# Mapping a helical minibinder on the surface of RfaH

The surface covered here is a mostly greasy patch on the transcription antitermination protein RfaH from Burkholderiales. Phe57, Tyr60 and Phe62 line one side, Phe87 and Arg90 sit at one edge, and the helix from Asp97 to Ala105 adds Cys98, Ala101 and Leu102. Two acidic or basic spots, Asp97 and Arg90, interrupt the patch.

Target sequence: MAMNGTTAAWYLVQTKPRQELRAVEQLRNQDFTCFLPTLAVEKLVQGKLEECVEPMFSRYLFIRLDLGRDNWSPVRSTRGVSKLVSFGGRFATLPDDCVAALQSAQEERPRRLFEPGDRVSVIQGPFAGLEGIYQMHDGEARALVLIELMNQPHKLKLAVQMLRKAA

The binder is a 78-residue minibinder that meets this surface with its helices 2 and 3.

Starting binder sequence: EVLDEAFAEFRRLRDRDYSSEEAEEFMDEFTSKLRRLVRRLRRGGRRRDRDGRYRFLRAIIEIFRIYFDFLDAAEEEQ

Folding the sequences together gives this model.
Amino acid sequence: MAMNGTTAAWYLVQTKPRQELRAVEQLRNQDFTCFLPTLAVEKLVQGKLEECVEPMFSRYLFIRLDLGRDNWSPVRSTRGVSKLVSFGGRFATLPDDCVAALQSAQEERPRRLFEPGDRVSVIQGPFAGLEGIYQMHDGEARALVLIELMNQPHKLKLAVQMLRKAA
Amino acid sequence: EVLDEAFAEFRRLRDRDYSSEEAEEFMDEFTSKLRRLVRRLRRGGRRRDRDGRYRFLRAIIEIFRIYFDFLDAAEEEQ
């Protein structure tokens, strides 16, 4: 019973739209411990697949506060922040092990879905409906796929998003 | 399966009608359910291959999306 009945907990910050990265940066500059979940996301930009890092959730991040000890009043006035999430005057919290599970989910990136030798189906483009054998990556967003056409094998360069694993 | 059951539970919780006074009960119930699920899946995950762990981690992400959907909806009613 050494504290004012308070311990540190994870609280929710709602940010302004599309300002999640600004909010987390500005909170960290004030020495708050924050967690903004992000994903590596492949996007189609002008026909090319590019890898980007994006907030996993729009408008929400987590902040570690001890409400009885920390001077948390600057949180609401921080650039990019709308408010601490509350209901009926009580701030929303999440248990430590649940936030830790989400942190683990962020750190565990999917391996590439295809390995050399995998059977794949083409689901888009002029070769849609054909099956082939995944050969190798050809850049981050493209693959060489061996497909039989007219009884002869051909290596085709296809975007990875045009493929799925064959059953 | 455990994951399908969990999603159904969390969607039912999200979709219940709450008065503004009952929103605190949502927070408590959600966190209780989430904690139980996380502990259950972590215990099972020690015996899972990599695909099972991957599915577990994606499920955690999806459950948080359900939670944030509720928060957005509750704020619009205030």

Nothing here was measured in a laboratory: the structures are computed, and each effect is called from a structure prediction model's own confidence in the interface. Each mutant is compared with the parent, the best design so far.

## Helix 3 from Ala101 to Phe87

The first mutant carries I60L/R65L, both on binder helix 3. It is predicted to bind far more weakly, and the parent stays. In the parent, Ile60 lies against target Ala101 and Leu102, while Arg65 covers Phe57 and hydrogen-bonds to the backbone of Met56. The model does not settle on a placement for the mutant, so its new contacts cannot be read. Leucine at 65 cannot make that side-chain hydrogen bond, which may be part of the cause.

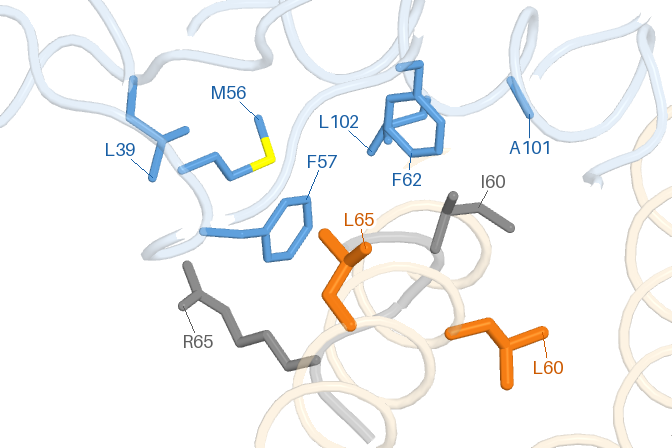
I60L and R65L laid onto the parent's pose, with old side chains gray, new ones orange, and target residues including Met56, Phe57, Ala101 and Leu102 blue. Here and below, any dashes link polar atoms that lie close in one sampled model; the text counts only contacts that most of the models share.

Next comes L57R/E75L, near the two ends of the same helix. This mutant is predicted to bind more tightly and becomes the new parent. Glu75 had hydrogen-bonded to target Gln14; Leu75 instead lies against Val85 and Phe87. Arg57 keeps the contact with Ala105 but gives up Ser104. A salt bridge between binder Asp28 and target Arg90 also disappears. A greasy side chain probably suits Val85 and Phe87 better than a charged one, though the pair was tested together.

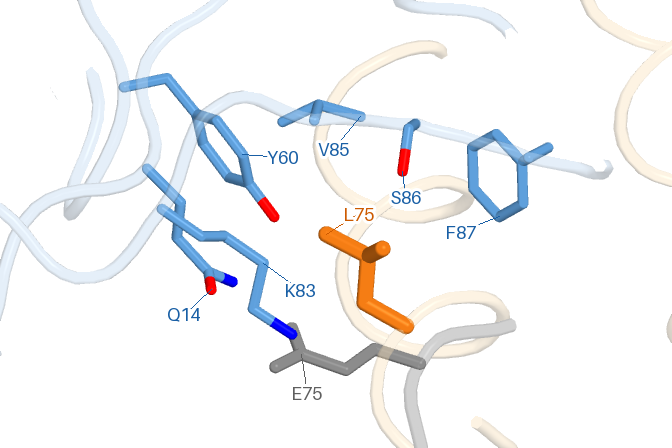
E75L beside target residues Gln14, Tyr60, Val85 and Phe87.

## The aromatic patch around Phe57, Tyr60 and Phe62

F68N/L71M/D72N changes three neighbors on helix 3. The mutant is predicted to bind far more weakly, so the parent is retained. Phe68 had touched Leu12, Phe57, Tyr60 and Phe62; Asn68 keeps only Phe57 and adds a hydrogen bond to the backbone of Ser58. Met71 actually reaches more residues than Leu71 did, and Asn72 still hydrogen-bonds to Tyr60. The likeliest weak point is a polar side chain at 68 among greasy neighbors, but the three mutations are not separated.

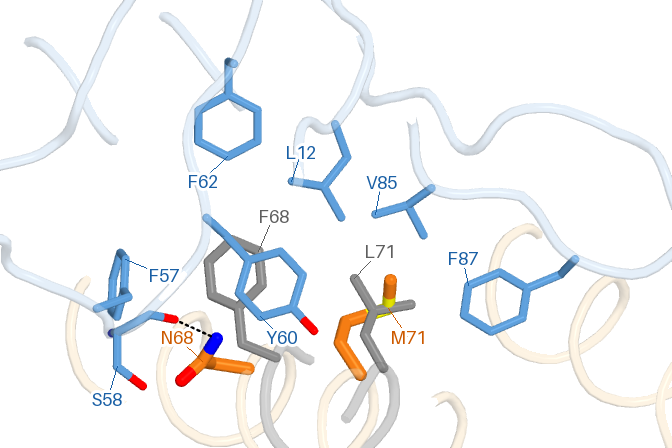
F68N and L71M near target residues Leu12, Phe57, Ser58, Tyr60 and Phe62.

In M27W/D72L, one mutation is on helix 2 and the other on helix 3. The prediction is far weaker binding, and the parent is unchanged. Trp27 keeps Met27's neighbors Phe87 and Ala92 and adds Leu12, Thr93 and Leu94, so a lack of contact at 27 does not explain the drop. Leu72 still touches Tyr60 but loses the side-chain hydrogen bond that Asp72 made to it. Losing the charge at 72 is one possible cause.

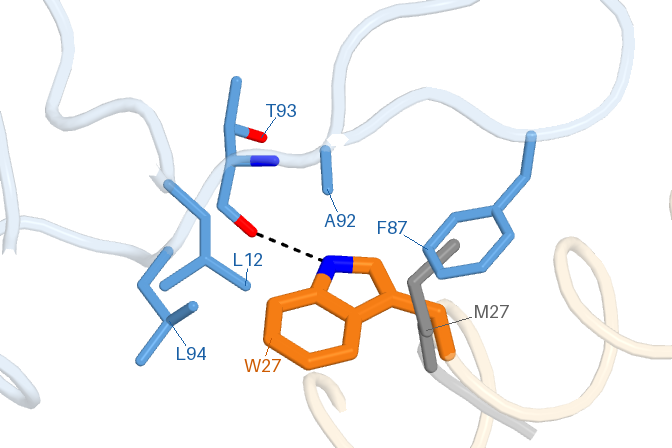
M27W against target residues Leu12, Phe87, Ala92, Thr93 and Leu94.

F64E/L71V/L75I again falls entirely on helix 3. Binding is predicted to be far weaker than the parent's, which is kept. Phe64 had sat among Phe57, Phe62, Leu94 and Leu102; Glu64 retains only Phe57 and Leu102. Val71 holds its neighbors Tyr60 and Phe87 and gains Leu12, while Ile75 keeps Val85 but loses Phe87. A negative charge at 64 probably sits poorly in such greasy surroundings, although the other two mutations may contribute.

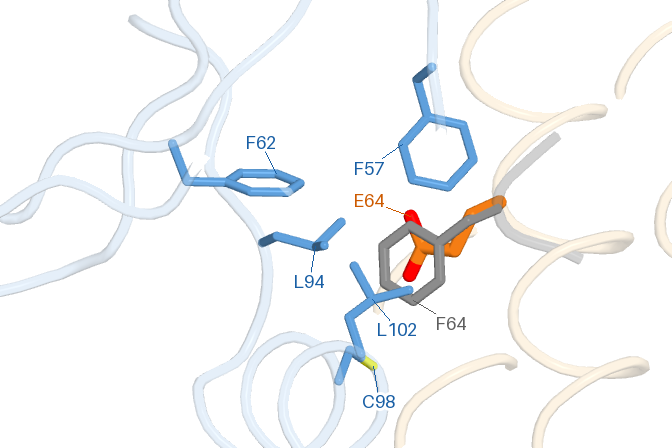
F64E among target residues Phe57, Phe62, Leu94, Cys98 and Leu102.

## Positions behind the interface and the Pro95 edge

The mutant E25D/F30A/I63V alters two helix 2 positions and one on helix 3, none of which holds a lasting contact with the target before or after. It is predicted to bind more tightly and becomes the parent. Elsewhere, Met27 gains Arg90 and Phe91, while Val38 loses Ala101 and Ile60 loses Leu102. These mixed shifts do not explain the gain, and no single mutation can be credited.

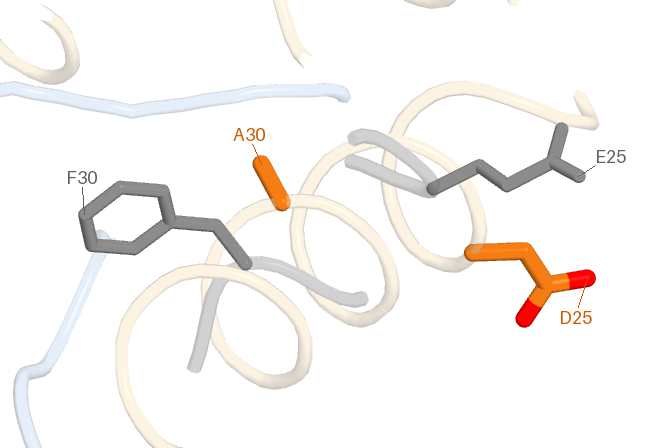
E25D and F30A, with no target residue close enough to be drawn.

R16G/R36L/A74L touches a loop, helix 2 and helix 3. The mutant is predicted to bind more weakly, and the parent stands. Positions 16 and 36 make no lasting target contact with either residue, and both Ala74 and Leu74 lie against Phe87. Met27 loses Arg90 and Phe91, yet Ile60 regains Leu102. The contacts leave the result unexplained.

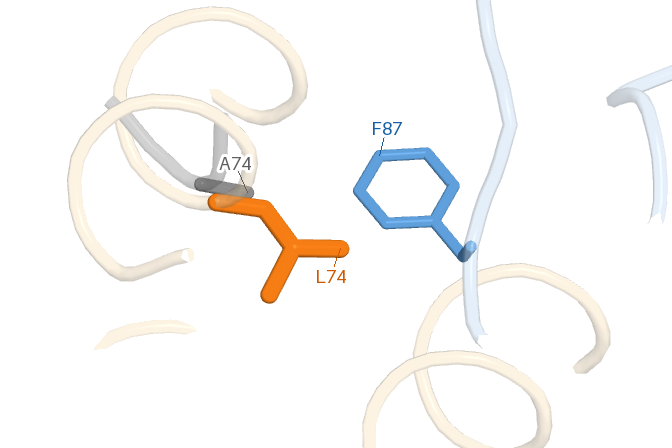
A74L beside target residue Phe87.

With V2S/T31V/R35E, the mutations fall in the N-terminal loop and on helix 2. This mutant is predicted to bind more tightly and is carried forward as the parent. Residue 2 stays clear of the target. Val31 keeps Pro95 and adds Leu94. Glu35 still touches Pro95 and Cys98, but it replaces Arg35's salt bridge to Asp97 with a nearby like charge, which would not be expected to help. The greasier valine beside Leu94 and Pro95 may contribute to the gain.

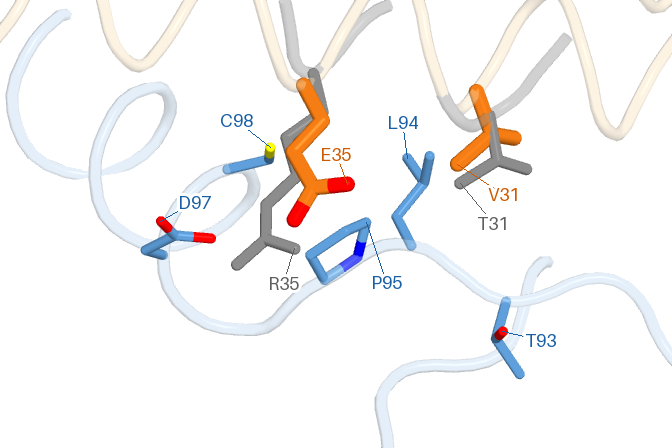
T31V and R35E near target residues Leu94, Pro95, Asp97 and Cys98.

## The target helix from Asp97 to Ala105

V38G/R57E places one mutation on helix 2 and one on helix 3. Predicted binding is far weaker, leaving the parent in place. Val38 had rested against Cys98; Gly38 touches nothing on the target. Glu57 keeps Arg57's contact with Ala105. Binder Arg39 also loses its salt bridge with Asp97. Glycine has no side chain with which to cover Cys98, a plausible contributor, though the effect of the charge reversal at 57 is not isolated.

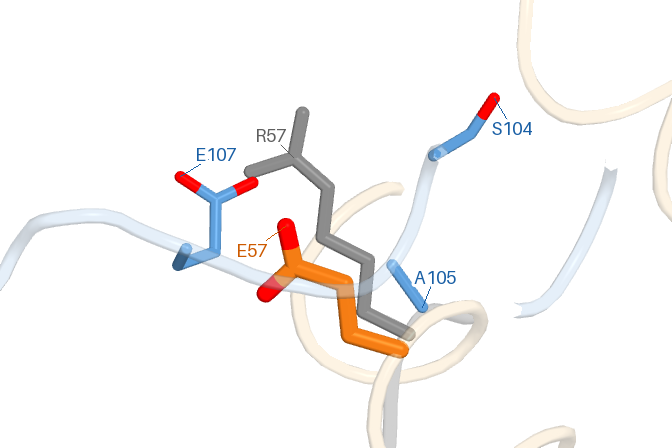
R57E near target residues Ser104, Ala105 and Glu107.

R39L/F68P pairs a helix 2 position with one on helix 3. The mutant is predicted to bind far more weakly, and the parent remains. In the parent, Arg39 forms a salt bridge with Asp97, and Phe68 covers Leu12, Phe57, Tyr60 and Phe62. The mutant has no reliable predicted placement, so neither new side chain can be assigned contacts. Proline tends to disrupt the middle of a helix, which may matter here, but R39L also removes a charge.

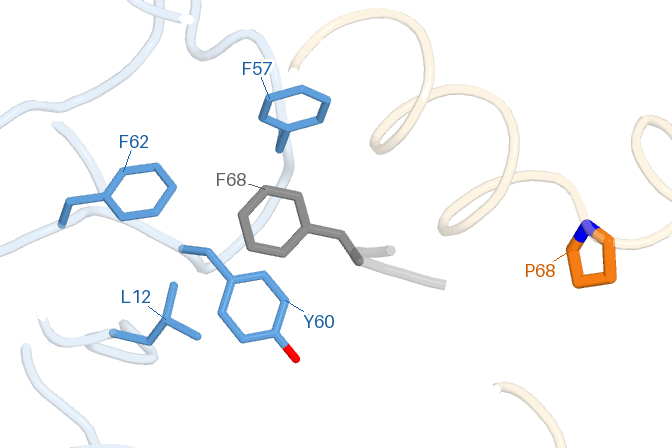
F68P laid onto the parent's pose near target residues Leu12, Phe57, Tyr60 and Phe62.

Both mutations in F68E/L75F lie on helix 3. The result is weaker predicted binding, and the parent is kept. Glu68 holds on to Phe57 and Tyr60 and hydrogen-bonds to the backbone of Ser58, but loses Leu12 and Phe62. Phe75 keeps Val85, gains Lys83, and gives up Tyr60 and Phe87. Binder Gln78 also lets go of Phe87 and the Ser86 backbone. A charge at 68 probably fits this greasy pocket poorly, without excluding a cost from the bulkier residue 75.

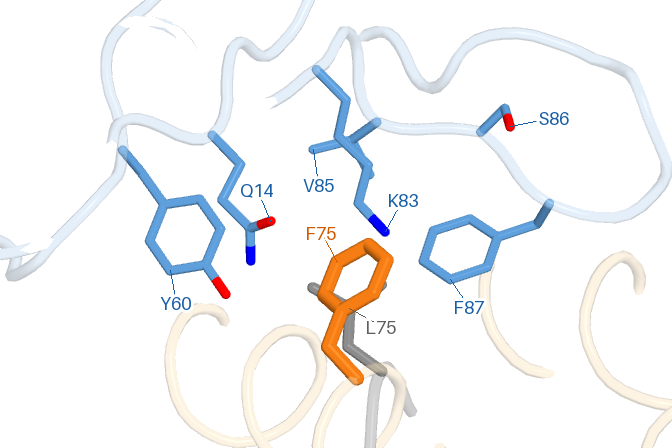
L75F near target residues Tyr60, Lys83, Val85 and Phe87.

E24V/R42Q/I60P spans helices 2 and 3. This mutant is predicted to bind more weakly, so the parent persists. Val24 still touches Phe87 but loses Glu24's salt bridge with Arg90. Gln42 stays against Ala101 without Arg42's salt bridge to Asp97. Pro60 keeps Ala101 and Ala105 but not Leu102. Uncharged glutamine cannot pair with Asp97 as arginine does, which may account for some of the loss; three changes together allow no firmer statement.

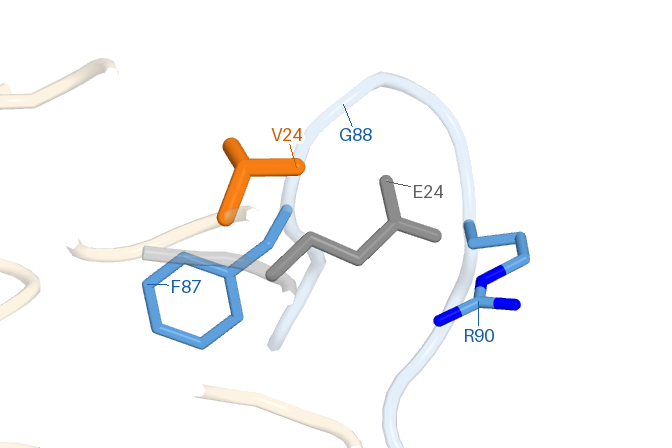
E24V beside target residues Phe87, Gly88 and Arg90.

## Arg90, Phe87 and their surroundings

E24Q/E35T makes two helix 2 positions neutral. Predicted binding is about the same, and the parent is not replaced. Gln24 still touches Phe87 and Arg90, though the salt bridge is gone. Thr35 keeps Cys98, loses Pro95 and removes the like charge beside Asp97. The charge pairing at 24 may therefore add little, unless the change at 35 compensates for it.

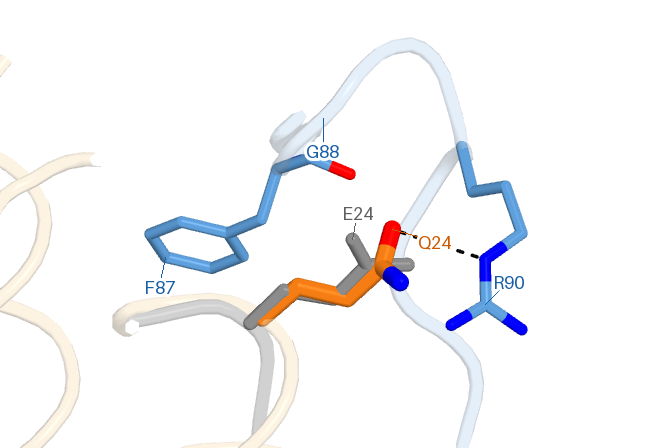
E24Q beside target residues Phe87, Gly88 and Arg90.

F64L/A74Y/Q78T alters helix 3 and the loop that follows it. The mutant is predicted to bind far more weakly, and the parent holds. Leu64 retains Phe57, Leu94 and Leu102 but loses Phe62 and Cys98. Tyr74 touches Phe87 as Ala74 did. Thr78 makes no lasting contact, whereas Gln78 had touched Phe87 and hydrogen-bonded to the backbone of Ser86. Leucine is smaller than phenylalanine and not aromatic, a likely handicap at 64, but the loss at 78 could count as well.

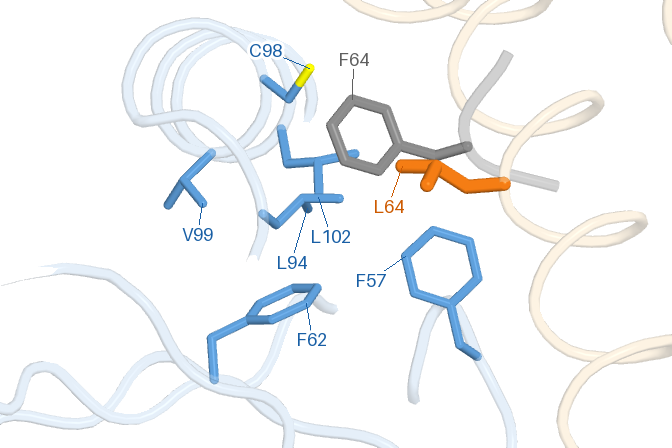
F64L among target residues Phe57, Phe62, Leu94, Cys98 and Leu102.

L71F/L75R changes two greasy positions on helix 3. It is predicted to bind more weakly, and the parent stays. Phe71 exchanges Tyr60 for Leu12, Val85 and Ala92 while keeping Phe87. Arg75 has no lasting target contact, where Leu75 had covered Tyr60, Val85 and Phe87. Charged arginine is probably a poor substitute at 75, though the share due to residue 71 is unknown.

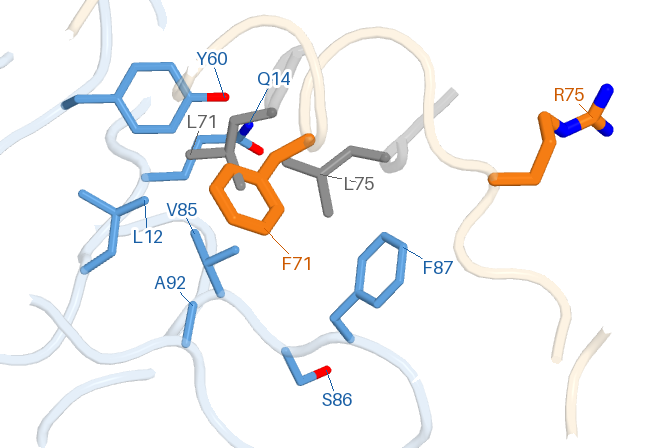
L71F and L75R near target residues Leu12, Tyr60, Val85 and Phe87.

E24Q/D28T/R58Q neutralizes two positions on helix 2 and one on helix 3. Binding is predicted to be essentially unchanged, and the parent is kept. Gln24 still touches Phe87 but no longer Arg90, and Thr28 touches nothing, so both salt bridges to Arg90 are lost. Gln58 removes a positive charge that had sat near target Arg111. Relief of that like charge may offset the lost pairings, or the pairings may matter little.

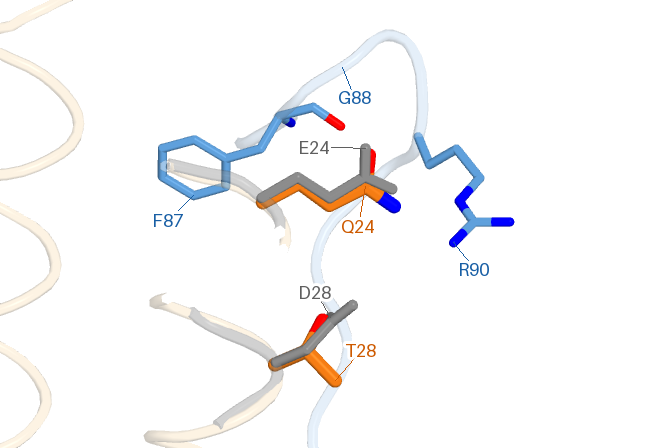
E24Q and D28T near target residues Phe87, Gly88 and Arg90.

## Met56 and the length of helix 3

A6I/S19T/I61L combines helix 1, a loop and helix 3. The mutant is predicted to bind far more weakly, and the parent survives. Residues 6 and 19 make no lasting target contact in either version. Leu61 keeps Met56 but loses Phe57, while Phe64 loses Phe62 and Phe68 loses Leu12. Isoleucine and leucine match in size and polarity, so the difference in branching may matter at 61; effects from the two distant mutations remain possible.

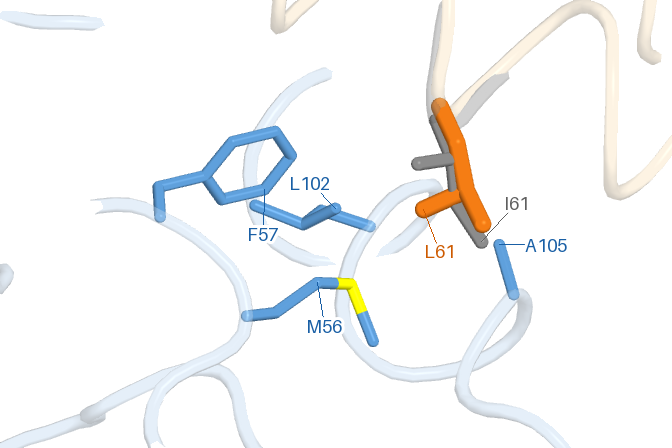
I61L near target residues Met56, Phe57, Leu102 and Ala105.

R57K/Y67P/L71N spreads three mutations along helix 3. Predicted binding is far weaker, and the parent is retained. In the parent, Arg57 touches Ala105, Tyr67 covers Leu12 and Leu94, and Leu71 meets Tyr60 and Phe87. The model finds no dependable placement for the mutant, so its contacts are unknown. Proline at 67 may disturb the helix, but the other mutations cannot be cleared.

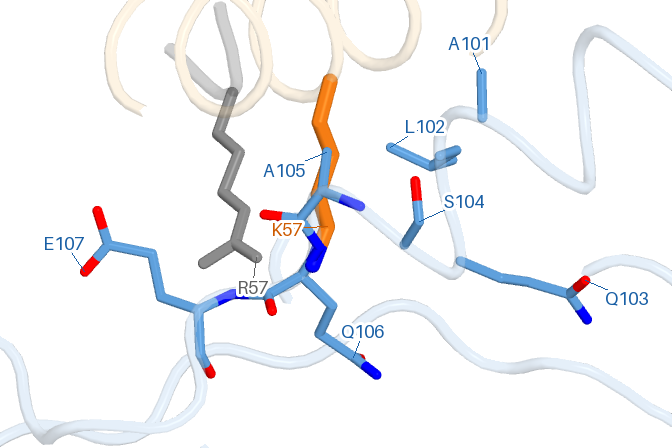
R57K laid onto the parent's pose near target residues Ala101, Ser104, Ala105 and Glu107.

## The resulting design and what this target wants

The overall best design is the parent that carries L57R/E75L, E25D/F30A/I63V and V2S/T31V/R35E. It is predicted to bind far more tightly than the starting binder, and its computed interface is confident.

Final binder sequence: ESLDEAFAEFRRLRDRDYSSEEAEDFMDEAVSKLERLVRRLRRGGRRRDRDGRYRFRRAIIEVFRIYFDFLDAALEEQ

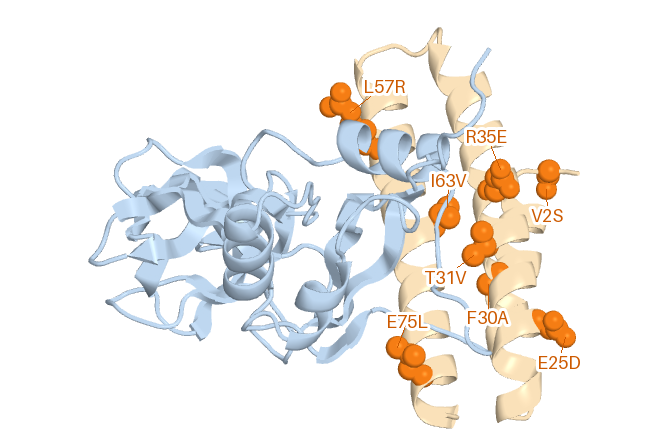
The whole final complex, with the target pale blue, the binder pale orange, and the side chains that differ from the start shown as orange spheres.

The predictions favor a binder whose helix 3 lays a greasy, partly aromatic face over the target. Phe64 and Phe68 carry its center, among Leu12, Phe57, Phe62 and Leu94. Every replacement tried at either position, whether polar, charged, smaller or proline, belongs to a weaker mutant, although always alongside other mutations. Ile60 and Ile61 are best left as isoleucine on present evidence, and Leu71 likewise has no successful substitute. At 75, leucine arrived with a gain, while isoleucine, phenylalanine and arginine all appeared in weaker mutants.

On helix 2, the predictions favor compact greasy residues at 31 and 38, facing Leu94, Pro95 and Cys98. Arg39 and Arg42 offer positive charge to Asp97, and both mutants that removed one of these charges are weaker. Asp72, which bonds to Tyr60, is also worth keeping. By contrast, the negative charges facing Arg90 look dispensable: neutral residues at 24 and 28 appear in mutants predicted to bind about as well.

What to avoid follows from this: charged or polar side chains in the greasy center, and proline within helix 3, which appears only in weaker mutants. More contacts alone are no guarantee, as M27W/D72L shows. Positions away from the target deserve attention too, since E25D/F30A/I63V coincides with a gain that the contacts do not explain. Because nearly every mutant combines mutations, these preferences are best treated as hypotheses to test one position at a time.